The antibody Fv described here covered a largely hydrophobic face of a DUF4143 domain-containing protein from Pseudomonadota, formed by several β-strands, their neighboring loops and the end of the chain. All structures and binding effects below were computed, and none was measured at the bench.

Target sequence: MEVDFVLESTDRQLIGIEVKAAATVTHDDFRGLKKLQTLTGKRFVSGIVLHDGDQALPFGEGLWAVPFAML

Starting Fv: VH: EVQLVQSGAEVKKPGESLKISCKGSGYTERVYFIGWVRQMPGKGLEWMGVILVVFSATRYSPSFQGQVTISADKSISTAYLQWSSLKASDTAMYYCARRDLKVEKGTLYLGKVVWGKGTTVTVSS VL: QSVLTQPPSASGTPGQRVTISCSGSSSKIISYEVYWYQQLPGTAPKLFIYRNNQRASGVPDRFSGSKSGTSASLAISGLRSEDEADYYCAAINSREGSKVFGTGTKVTVL

Predicted complex (target, then binder):
Amino acid sequence: MEVDFVLESTDRQLIGIEVKAAATVTHDDFRGLKKLQTLTGKRFVSGIVLHDGDQALPFGEGLWAVPFAML
Amino acid sequence: EVQLVQSGAEVKKPGESLKISCKGSGYTERVYFIGWVRQMPGKGLEWMGVILVVFSATRYSPSFQGQVTISADKSISTAYLQWSSLKASDTAMYYCARRDLKVEKGTLYLGKVVWGKGTTVTVSS
Amino acid sequence: QSVLTQPPSASGTPGQRVTISCSGSSSKIISYEVYWYQQLPGTAPKLFIYRNNQRASGVPDRFSGSKSGTSASLAISGLRSEDEADYYCAAINSREGSKVFGTGTKVTVL
Repeated sequence: MEVDFVLESTDRQLIGIEVKAAATVTHDDFRGLKKLQTLTGKRFVSGIVLHDGDQALPFGEGLWAVPFAML
Repeated sequence: EVQLVQSGAEVKKPGESLKISCKGSGYTERVYFIGWVRQMPGKGLEWMGVILVVFSATRYSPSFQGQVTISADKSISTAYLQWSSLKASDTAMYYCARRDLKVEKGTLYLGKVVWGKGTTVTVSS
Repeated sequence: QSVLTQPPSASGTPGQRVTISCSGSSSKIISYEVYWYQQLPGTAPKLFIYRNNQRASGVPDRFSGSKSGTSASLAISGLRSEDEADYYCAAINSREGSKVFGTGTKVTVL
């Protein structure tokens, strides 16, 4: 399983984060996050791909592309 | 309530090192970005870079890549901007800003951008 | 060269409408979401407009943003003395994954 970062909360909930050095995000970019989601079930809260583009976009239940430079 | 506290004004000589800080207080979110902005005296705003604090993942403006280091200590909610060897041209005001990121019931929420008051850095012989 | 160019100054009397342009050195600004920041003298910047035309929380509705062709604009209708500030556009350069600020415009209220 290849997810760049996994964060576990005190409630044992999981957030997966991938970093992509490009502006275009596709469903393939969520492959590792979807595997994490399947393996962890209801503990999985969200999967985020940080990208170089300027839009936050949904990619399914709890899956989001988010700009890295959101400041 | 929530705020960013930046370290105090600095007066330095060329060649010296410096590390300035930006600490959040009153925050509860674990996933957040801290960004740094330079403003030279009488000049406009320049975006320097950003850090996702929880993982210390960074992005730099090409103008600042290799010129400064952005880092963080998540255990004390603090980000840093650091120079190994200051130049007179580093004389400026340095602002930090913070934005929280939260996903709740599948929905992405991005917090308001909160700014620190700035740290004045003066580099002269 | 990711430069966002703004006029250095703009002015008006109370009640007038002032507009500030923001243009790239190429046609790429049409591809970017544009942000606008207000900076009052001696203070940190504050986000006023995001995603070209969305007002940030607490921003008066007399501030509006738009984007057309190769440029973006901030308009201030019903100009007030408290609007005297520097205004910066900004955008994310997707090739670099970095944010770029415009050159800035000083708005003066006569």

Residues are numbered sequentially along each chain. Each variant was built from, and compared with, the parent sequence, meaning the best design up to that point.

## Variant 1

Heavy-chain T107→A + L108→R was combined with light-chain K99→R. T107 had grazed target W64, L108 had rested on target W64 and V66, and K99 had lain against target L71, hydrogen-bonding to its backbone. The variant was predicted to bind far worse and was dropped. No reliable complex emerged, but placing a charge on the hydrophobic W64/V66 patch was a plausible cause.

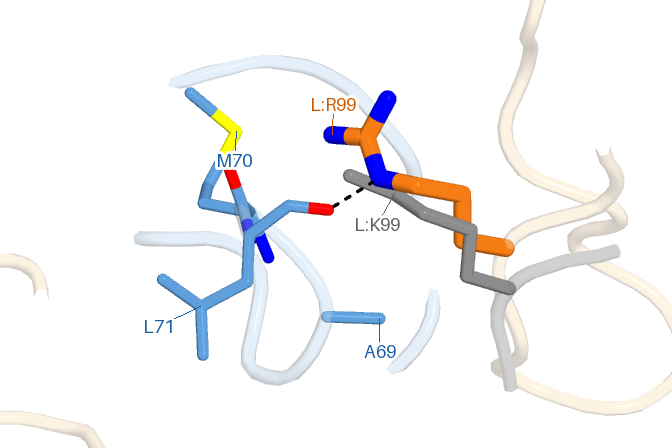
Light-chain K99→R beside target A69, M70 and L71, with the old side chain gray, the new one orange and target residues blue. Throughout, dashed lines are the polar contacts of just the one model drawn; the text goes by what most predictions agree on, which may be fewer bonds.

## Variant 2

Heavy-chain T107→N + L110→I accompanied light-chain Y35→R + N93→K. L110 had contacted target M70, while T107, Y35 and N93 had skimmed target W64, D54 and D52, respectively. These mutations were predicted to impair binding and were not kept. I110 still met M70, but neither new positive charge formed a salt bridge. Heavy-chain G106 lost its backbone hydrogen bond to target W64, and heavy-chain F33 and L101 lost some packing, perhaps explaining the decline.

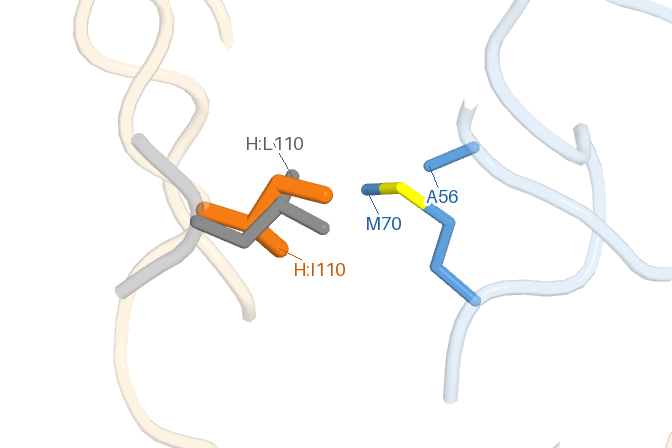
Heavy-chain L110→I near target A56 and M70.

## Variant 3

This variant joined heavy-chain R59→S + L110→F to light-chain I92→V + G97→S. R59 had formed a salt bridge with target D52 and leaned on target F68. L110 had met target M70, I92 target D54 and A69, and G97, faintly, target D52 and A69. It ranked far worse and was discarded. The complex could not be modelled with confidence, though serine's inability to supply the salt bridge offered one explanation.

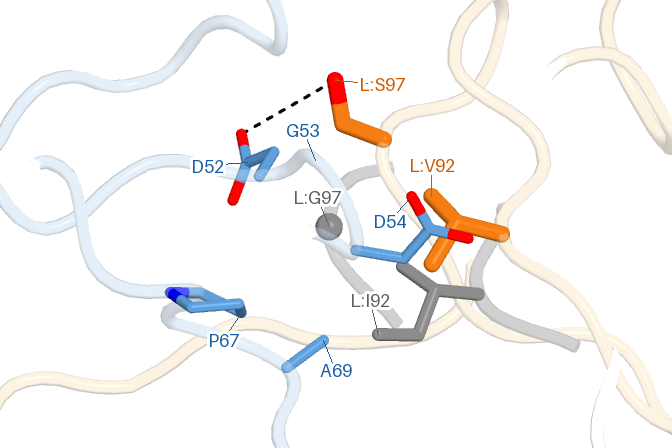
Light-chain I92→V + G97→S near target D52, D54 and A69.

## Variant 4

Heavy-chain R30→Y + L52→K + R59→M came with light-chain Y35→S. R30 had touched target L7 and hydrogen-bonded to the target E8 backbone, and R59 had paired with target D52. L52 had lightly contacted target I17, L50 and F68, and Y35 target D54. Binding was predicted to be far worse, so the parent sequence stood. No dependable structure resulted; removing the salt bridge and putting lysine among hydrophobic residues could both have contributed.

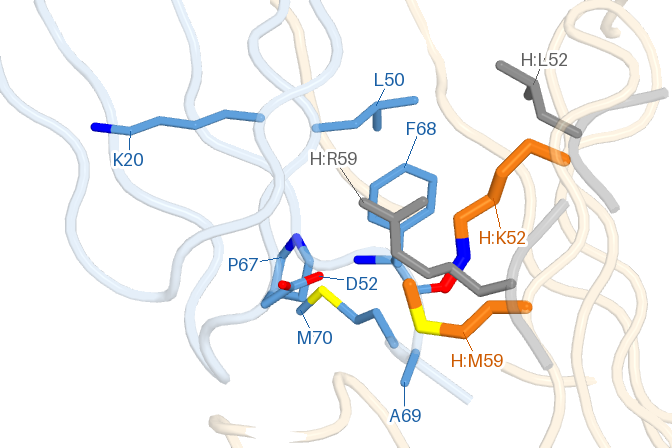
Heavy-chain R59→M + L52→K near target L50, D52 and F68.

## Variant 5

Heavy-chain T107→V + L108→G altered adjacent CDR-H3 residues, the first at the edge of target W64 and the second against both W64 and V66. The pair ranked far worse and was abandoned. Its binding position was uncertain. Glycine has no side chain to cover the patch and makes a loop more flexible, so the loss of leucine was the likelier cause.

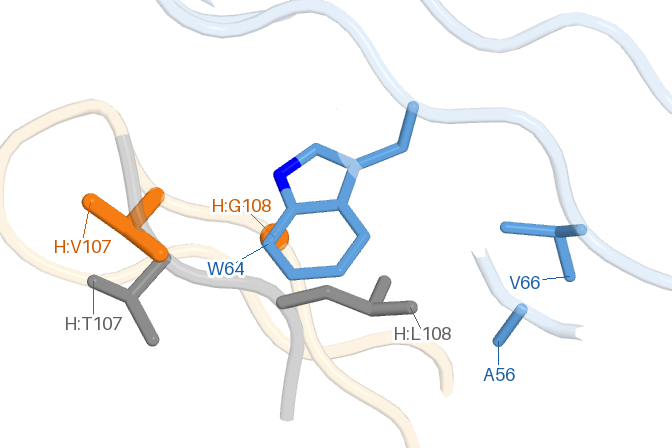
Heavy-chain L108→G + T107→V near target W64 and V66.

## Variant 6

The mutations were heavy-chain F55→Y + R99→G + V103→I + G106→T. F55 had covered target F5, V6, L7 and I17, and R99 had touched target L71 and hydrogen-bonded to the target M70 backbone. V103 had met target S46 and W64, and the G106 backbone had bonded to W64. The variant was predicted to bind worse and was set aside. I103 additionally reached target I48 and G62, but both hydrogen bonds vanished and Y55 shifted to target D4 and V19. Those losses may have outweighed the added packing.

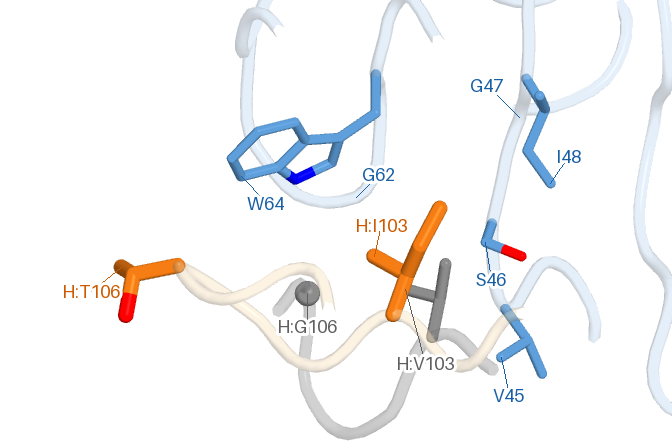
Heavy-chain V103→I + G106→T near target S46, I48, G62 and W64.

## Variant 7

Heavy-chain R59→N + A97→I + L101→V was paired with light-chain E33→Y. R59 had bridged to target D52, A97 had grazed target L71, and L101 had contacted target I48 and V66. E33 had hydrogen-bonded to target D54 and Q55, despite sharing the negative charge of D54. The combination ranked far worse and was not retained. With no trustworthy model the cause stayed open, although asparagine could not have replaced the charge pairing of R59.

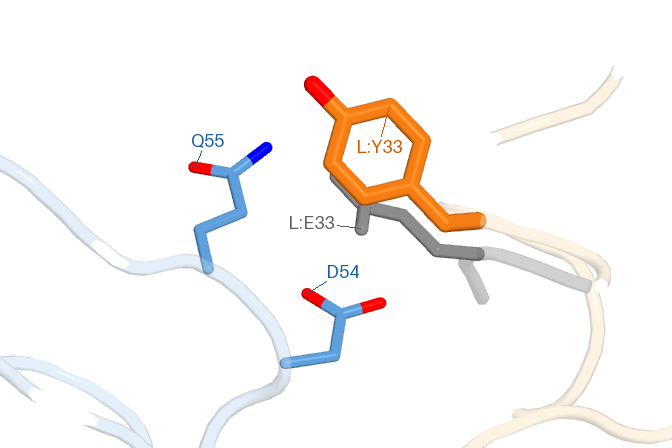
Light-chain E33→Y beside target D54 and Q55.

## Variant 8

Heavy-chain L52→Y + L108→R replaced a leucine loosely touching target I17, L50 and F68 and another seated on target W64 and V66. These mutations were predicted to impair binding severely and were dropped. No credible complex was obtained. Tyrosine may have crowded its site, but the parallel with variants 1 and 5 suggested that position 108 needed a hydrophobic side chain.

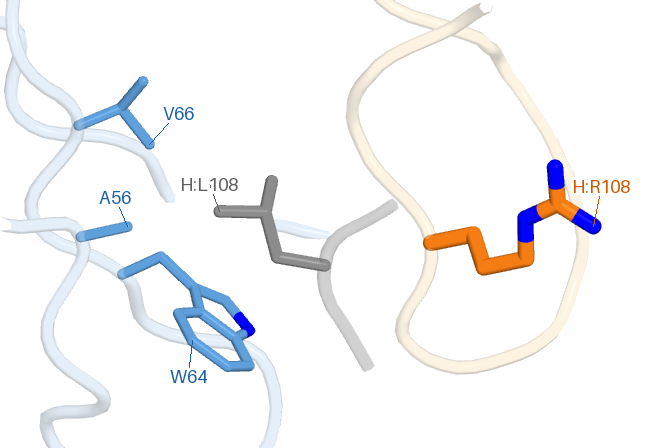
Heavy-chain L108→R near target W64 and V66.

## Variant 9

Heavy-chain A97→V joined light-chain N93→T + S94→Y + G97→N. The old contacts were all slight: A97 with target L71, N93 and G97 with target D52, G97 also with target A69, and S94 with target A23 and D52–D54. The variant ranked far worse and was discarded. Its placement was unresolved, and such faint contacts did not explain the outcome. Larger side chains may have disturbed the shape of CDR-L3.

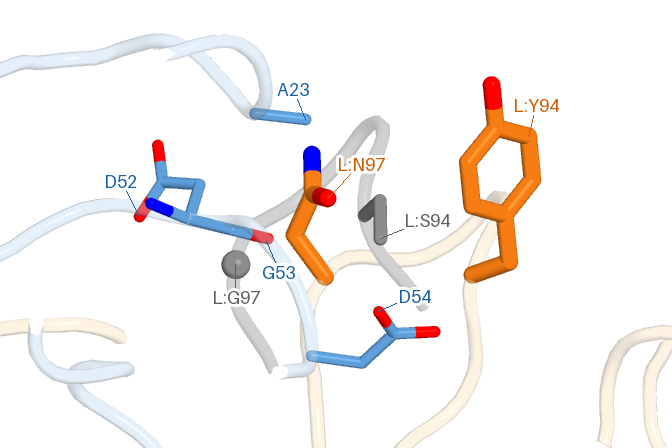
Light-chain G97→N + S94→Y near target A23, D52, G53 and D54.

## Variant 10

Heavy-chain A57→L + E104→N + G106→Y spanned CDR-H2 and CDR-H3. A57 had touched target F5 and F68, E104 had lacked a stable contact, and the G106 backbone had hydrogen-bonded to target W64. The variant was predicted to bind better and became the parent sequence.

L57 kept both aromatic neighbors, and N104 took over the backbone bond to W64, while Y106 only skimmed target E61 and W64. Heavy-chain K105 gained backbone-to-backbone hydrogen bonds with target V45 and G62, although heavy-chain L101 left target I48 and V66. A better-seated CDR-H3 tip was a likely explanation.

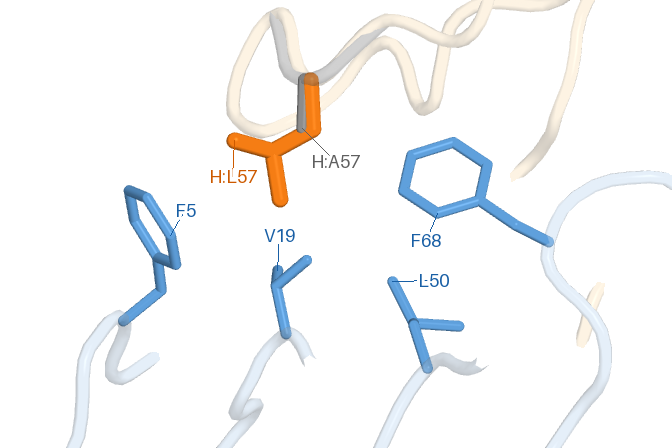
Heavy-chain A57→L among target F5, V19, L50 and F68.

## Variant 11

Heavy-chain L57→A, a reversion, was combined with light-chain S98→E. L57 had contacted target F5 and F68, and S98 had brushed target A69. The variant ranked about the same, and the parent sequence was kept. A57 touched F5 but not F68, E98 remained peripheral, and light-chain S94 gained a hydrogen bond to the target D52 backbone. Unless the changes offset each other, the preceding gain owed more to CDR-H3 than to L57.

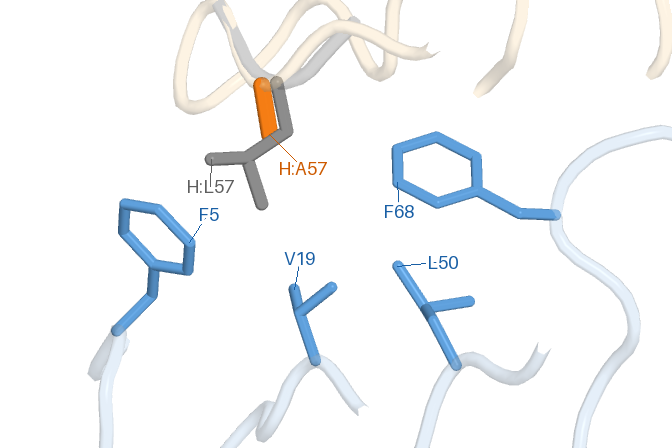
Heavy-chain L57→A among target F5, V19, L50 and F68.

## Variant 12

Light-chain Y32→P + I92→P + S94→Y faced the target's acidic loop. Y32 had lain against target D54, I92 against target D54 and A69, and S94 loosely near target A23 and D52–D54. Binding was predicted to be far worse, and the variant was dropped. Y94 settled on target A23 and G53, but P32 drew back from D54 and P92 lost A69. Proline restricts the backbone and lacks an amide hydrogen, so both antibody loops may have been strained.

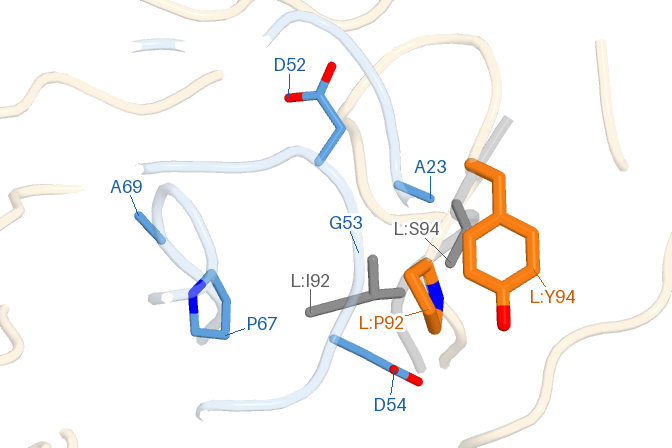
Light-chain I92→P + S94→Y near target A23, G53, D54 and A69.

## Variant 13

Heavy-chain R59→G + Y106→K replaced the arginine that engaged target D52 and F68 and a tyrosine at the margin of target E61 and W64. The pair ranked worse and was not carried forward. G59 had no salt bridge and scarcely reached F68, while K106 made no charge pair with E61. Since Y106 had touched so little, losing R59 probably mattered more.

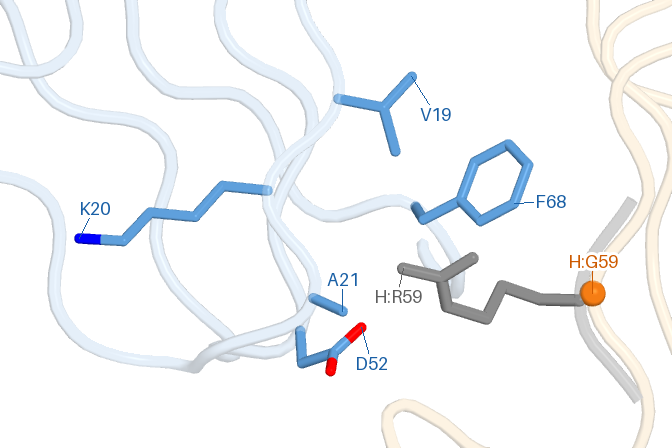
Heavy-chain R59→G near target D52 and F68.

## Variant 14

Light-chain I92→Y + G97→N changed CDR-L3, where I92 had contacted target D54 and A69, and G97 had grazed target D52 and A69. The variant was predicted to bind far worse and was discarded. Y92 spread across target D52–D54 and hydrogen-bonded to the D52 backbone but left A69, and N97 found no lasting partner. The new contacts did not explain the drop; the loop may have needed its glycine or the compact fit of isoleucine.

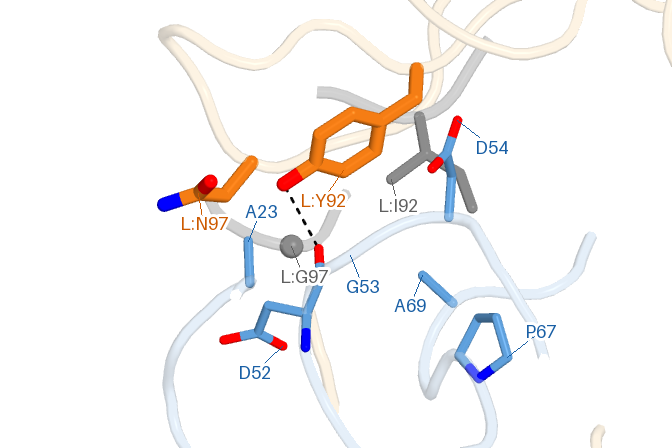
Light-chain I92→Y + G97→N near target D52, G53, D54 and A69.

## Variant 15

Heavy-chain K105→R was paired with light-chain K99→F. K105 had made backbone bonds to target V45 and G62 and a salt bridge with target E61. K99 had touched target L71 and bonded to its backbone. The pair was predicted to improve binding and became the parent sequence.

R105 kept the backbone bonds and traded the salt bridge for hydrogen bonds to the backbone of target K42 and F44, a role suited to arginine's multiple donors. F99 lay against L71 without a hydrogen bond, joined by heavy-chain W47 and W115. Either the anchoring or this aromatic enclosure could have outweighed the loss of hydrogen bonds from heavy-chain R99 and N104.

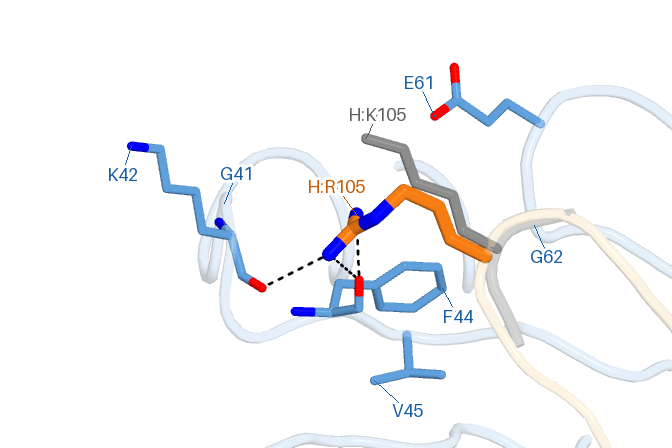
Heavy-chain K105→R near target K42, F44, V45, E61 and G62.

## Variant 16

Heavy-chain R59→F accompanied light-chain I92→R + S94→V. R59 had engaged target D52 and F68, I92 had met target D54, and S94 had skimmed target A23, D52 and G53. The variant ranked far worse and was dropped. F59 retained F68, V94 contacted A23, and R92 took over the D52 salt bridge while hydrogen-bonding to the target backbone. However, heavy-chain F33 lost target L50 and M70, and heavy-chain W47 lost target A69. Relocating the charge may have disturbed the central packing.

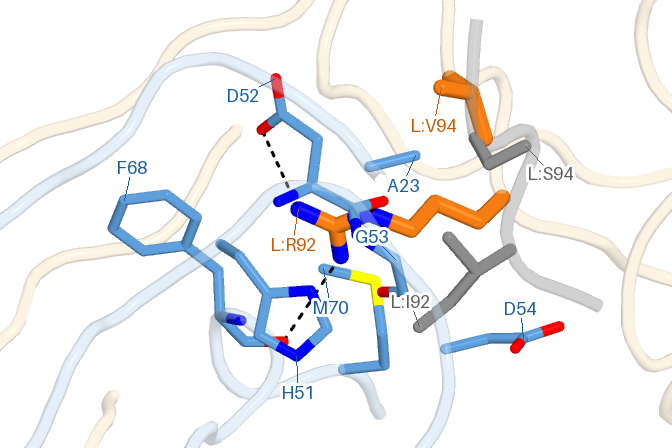
Light-chain I92→R + S94→V near target A23, D52, G53 and M70.

## Variant 17

Heavy-chain V31→I + F55→I + V113→P came with light-chain Y32→Q. V31 had grazed target L7, F55 had covered target F5–L7 and I17, and V113 had met target L71. Y32 had touched target D54 and Q55, with a backbone bond to D54. The variant was predicted to bind better and became the parent sequence.

I31 engaged target L7 and I15, while I55 kept F5 and I17, so the isoleucines shared the hydrophobic strand surface. P113 stayed on L71, and Q32 kept only its contact with D54. Heavy-chain W47 and R99 gained hydrogen bonds to the backbone of target M70 and L71, respectively. A closer fit at either end was plausible, but no mutation could be credited alone.

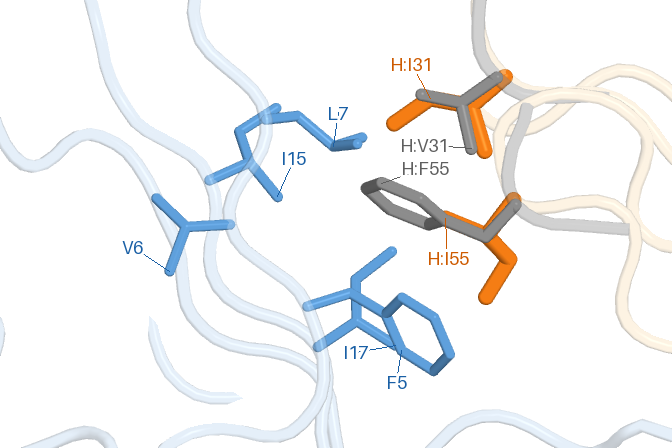
Heavy-chain F55→I + V31→I against target F5, L7, I15 and I17.

## Variant 18

Heavy-chain R59→T + A97→F replaced the partner of target D52 and F68 and an alanine just within reach of target L71. The mutations were predicted to impair binding and were not kept. T59 retained F68 without the salt bridge. F97 contacted L71, but heavy-chain V37 lost it, suggesting that the ring displaced existing packing and did not make up for the missing charge pair.

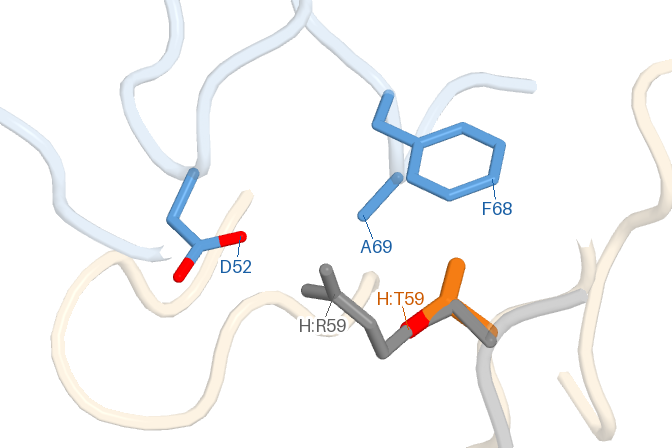
Heavy-chain R59→T near target D52, F68 and A69.

## The resulting design

Variant 17 was the best overall, with a confidently modelled interface, and was predicted to bind far better than the starting Fv. It carried heavy-chain V31→I + F55→I + A57→L + E104→N + K105→R + G106→Y + V113→P and light-chain Y32→Q + K99→F.

Final Fv: VH: EVQLVQSGAEVKKPGESLKISCKGSGYTERIYFIGWVRQMPGKGLEWMGVILVVISLTRYSPSFQGQVTISADKSISTAYLQWSSLKASDTAMYYCARRDLKVNRYTLYLGKPVWGKGTTVTVSS VL: QSVLTQPPSASGTPGQRVTISCSGSSSKIISQEVYWYQQLPGTAPKLFIYRNNQRASGVPDRFSGSKSGTSASLAISGLRSEDEADYYCAAINSREGSFVFGTGTKVTVL

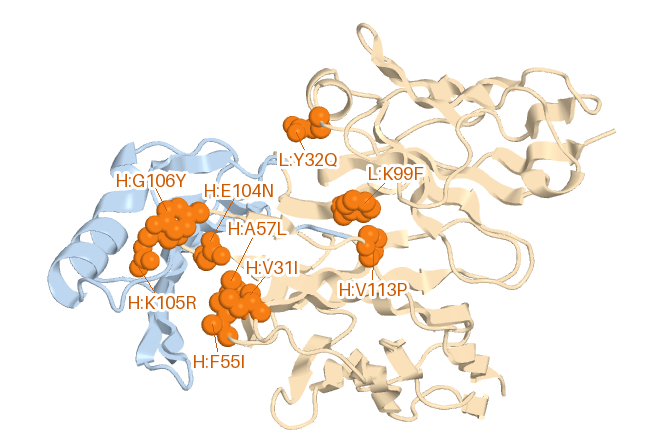
The final complex, with the target pale blue, the binder pale orange and side chains differing from the start as orange spheres.

The predictions favored hydrophobic coverage secured by well-placed polar contacts, although mutations were never tested singly. Aliphatic heavy-chain residues at 31, 55 and 57 suited target F5, L7, I15, I17 and V19, while heavy-chain V103 and L108 covered the W64/V66 patch. Target F68–L71 suited an aromatic-rich surround, including heavy-chain F33, W47 and W115 and light-chain F99. Among polar contacts, the predictions favored heavy-chain R59 against target D52, and a CDR-H3 tip with N104 bonding to target W64 and R105 to the target backbone.

Every variant that replaced heavy-chain R59 or L108, or light-chain I92, ranked worse, as did those enlarging heavy-chain A97 or light-chain S94 or G97. The predictions therefore favored keeping that salt bridge, keeping charge off the hydrophobic patches, and avoiding extra bulk in CDR-L3 beside the target's acidic loop.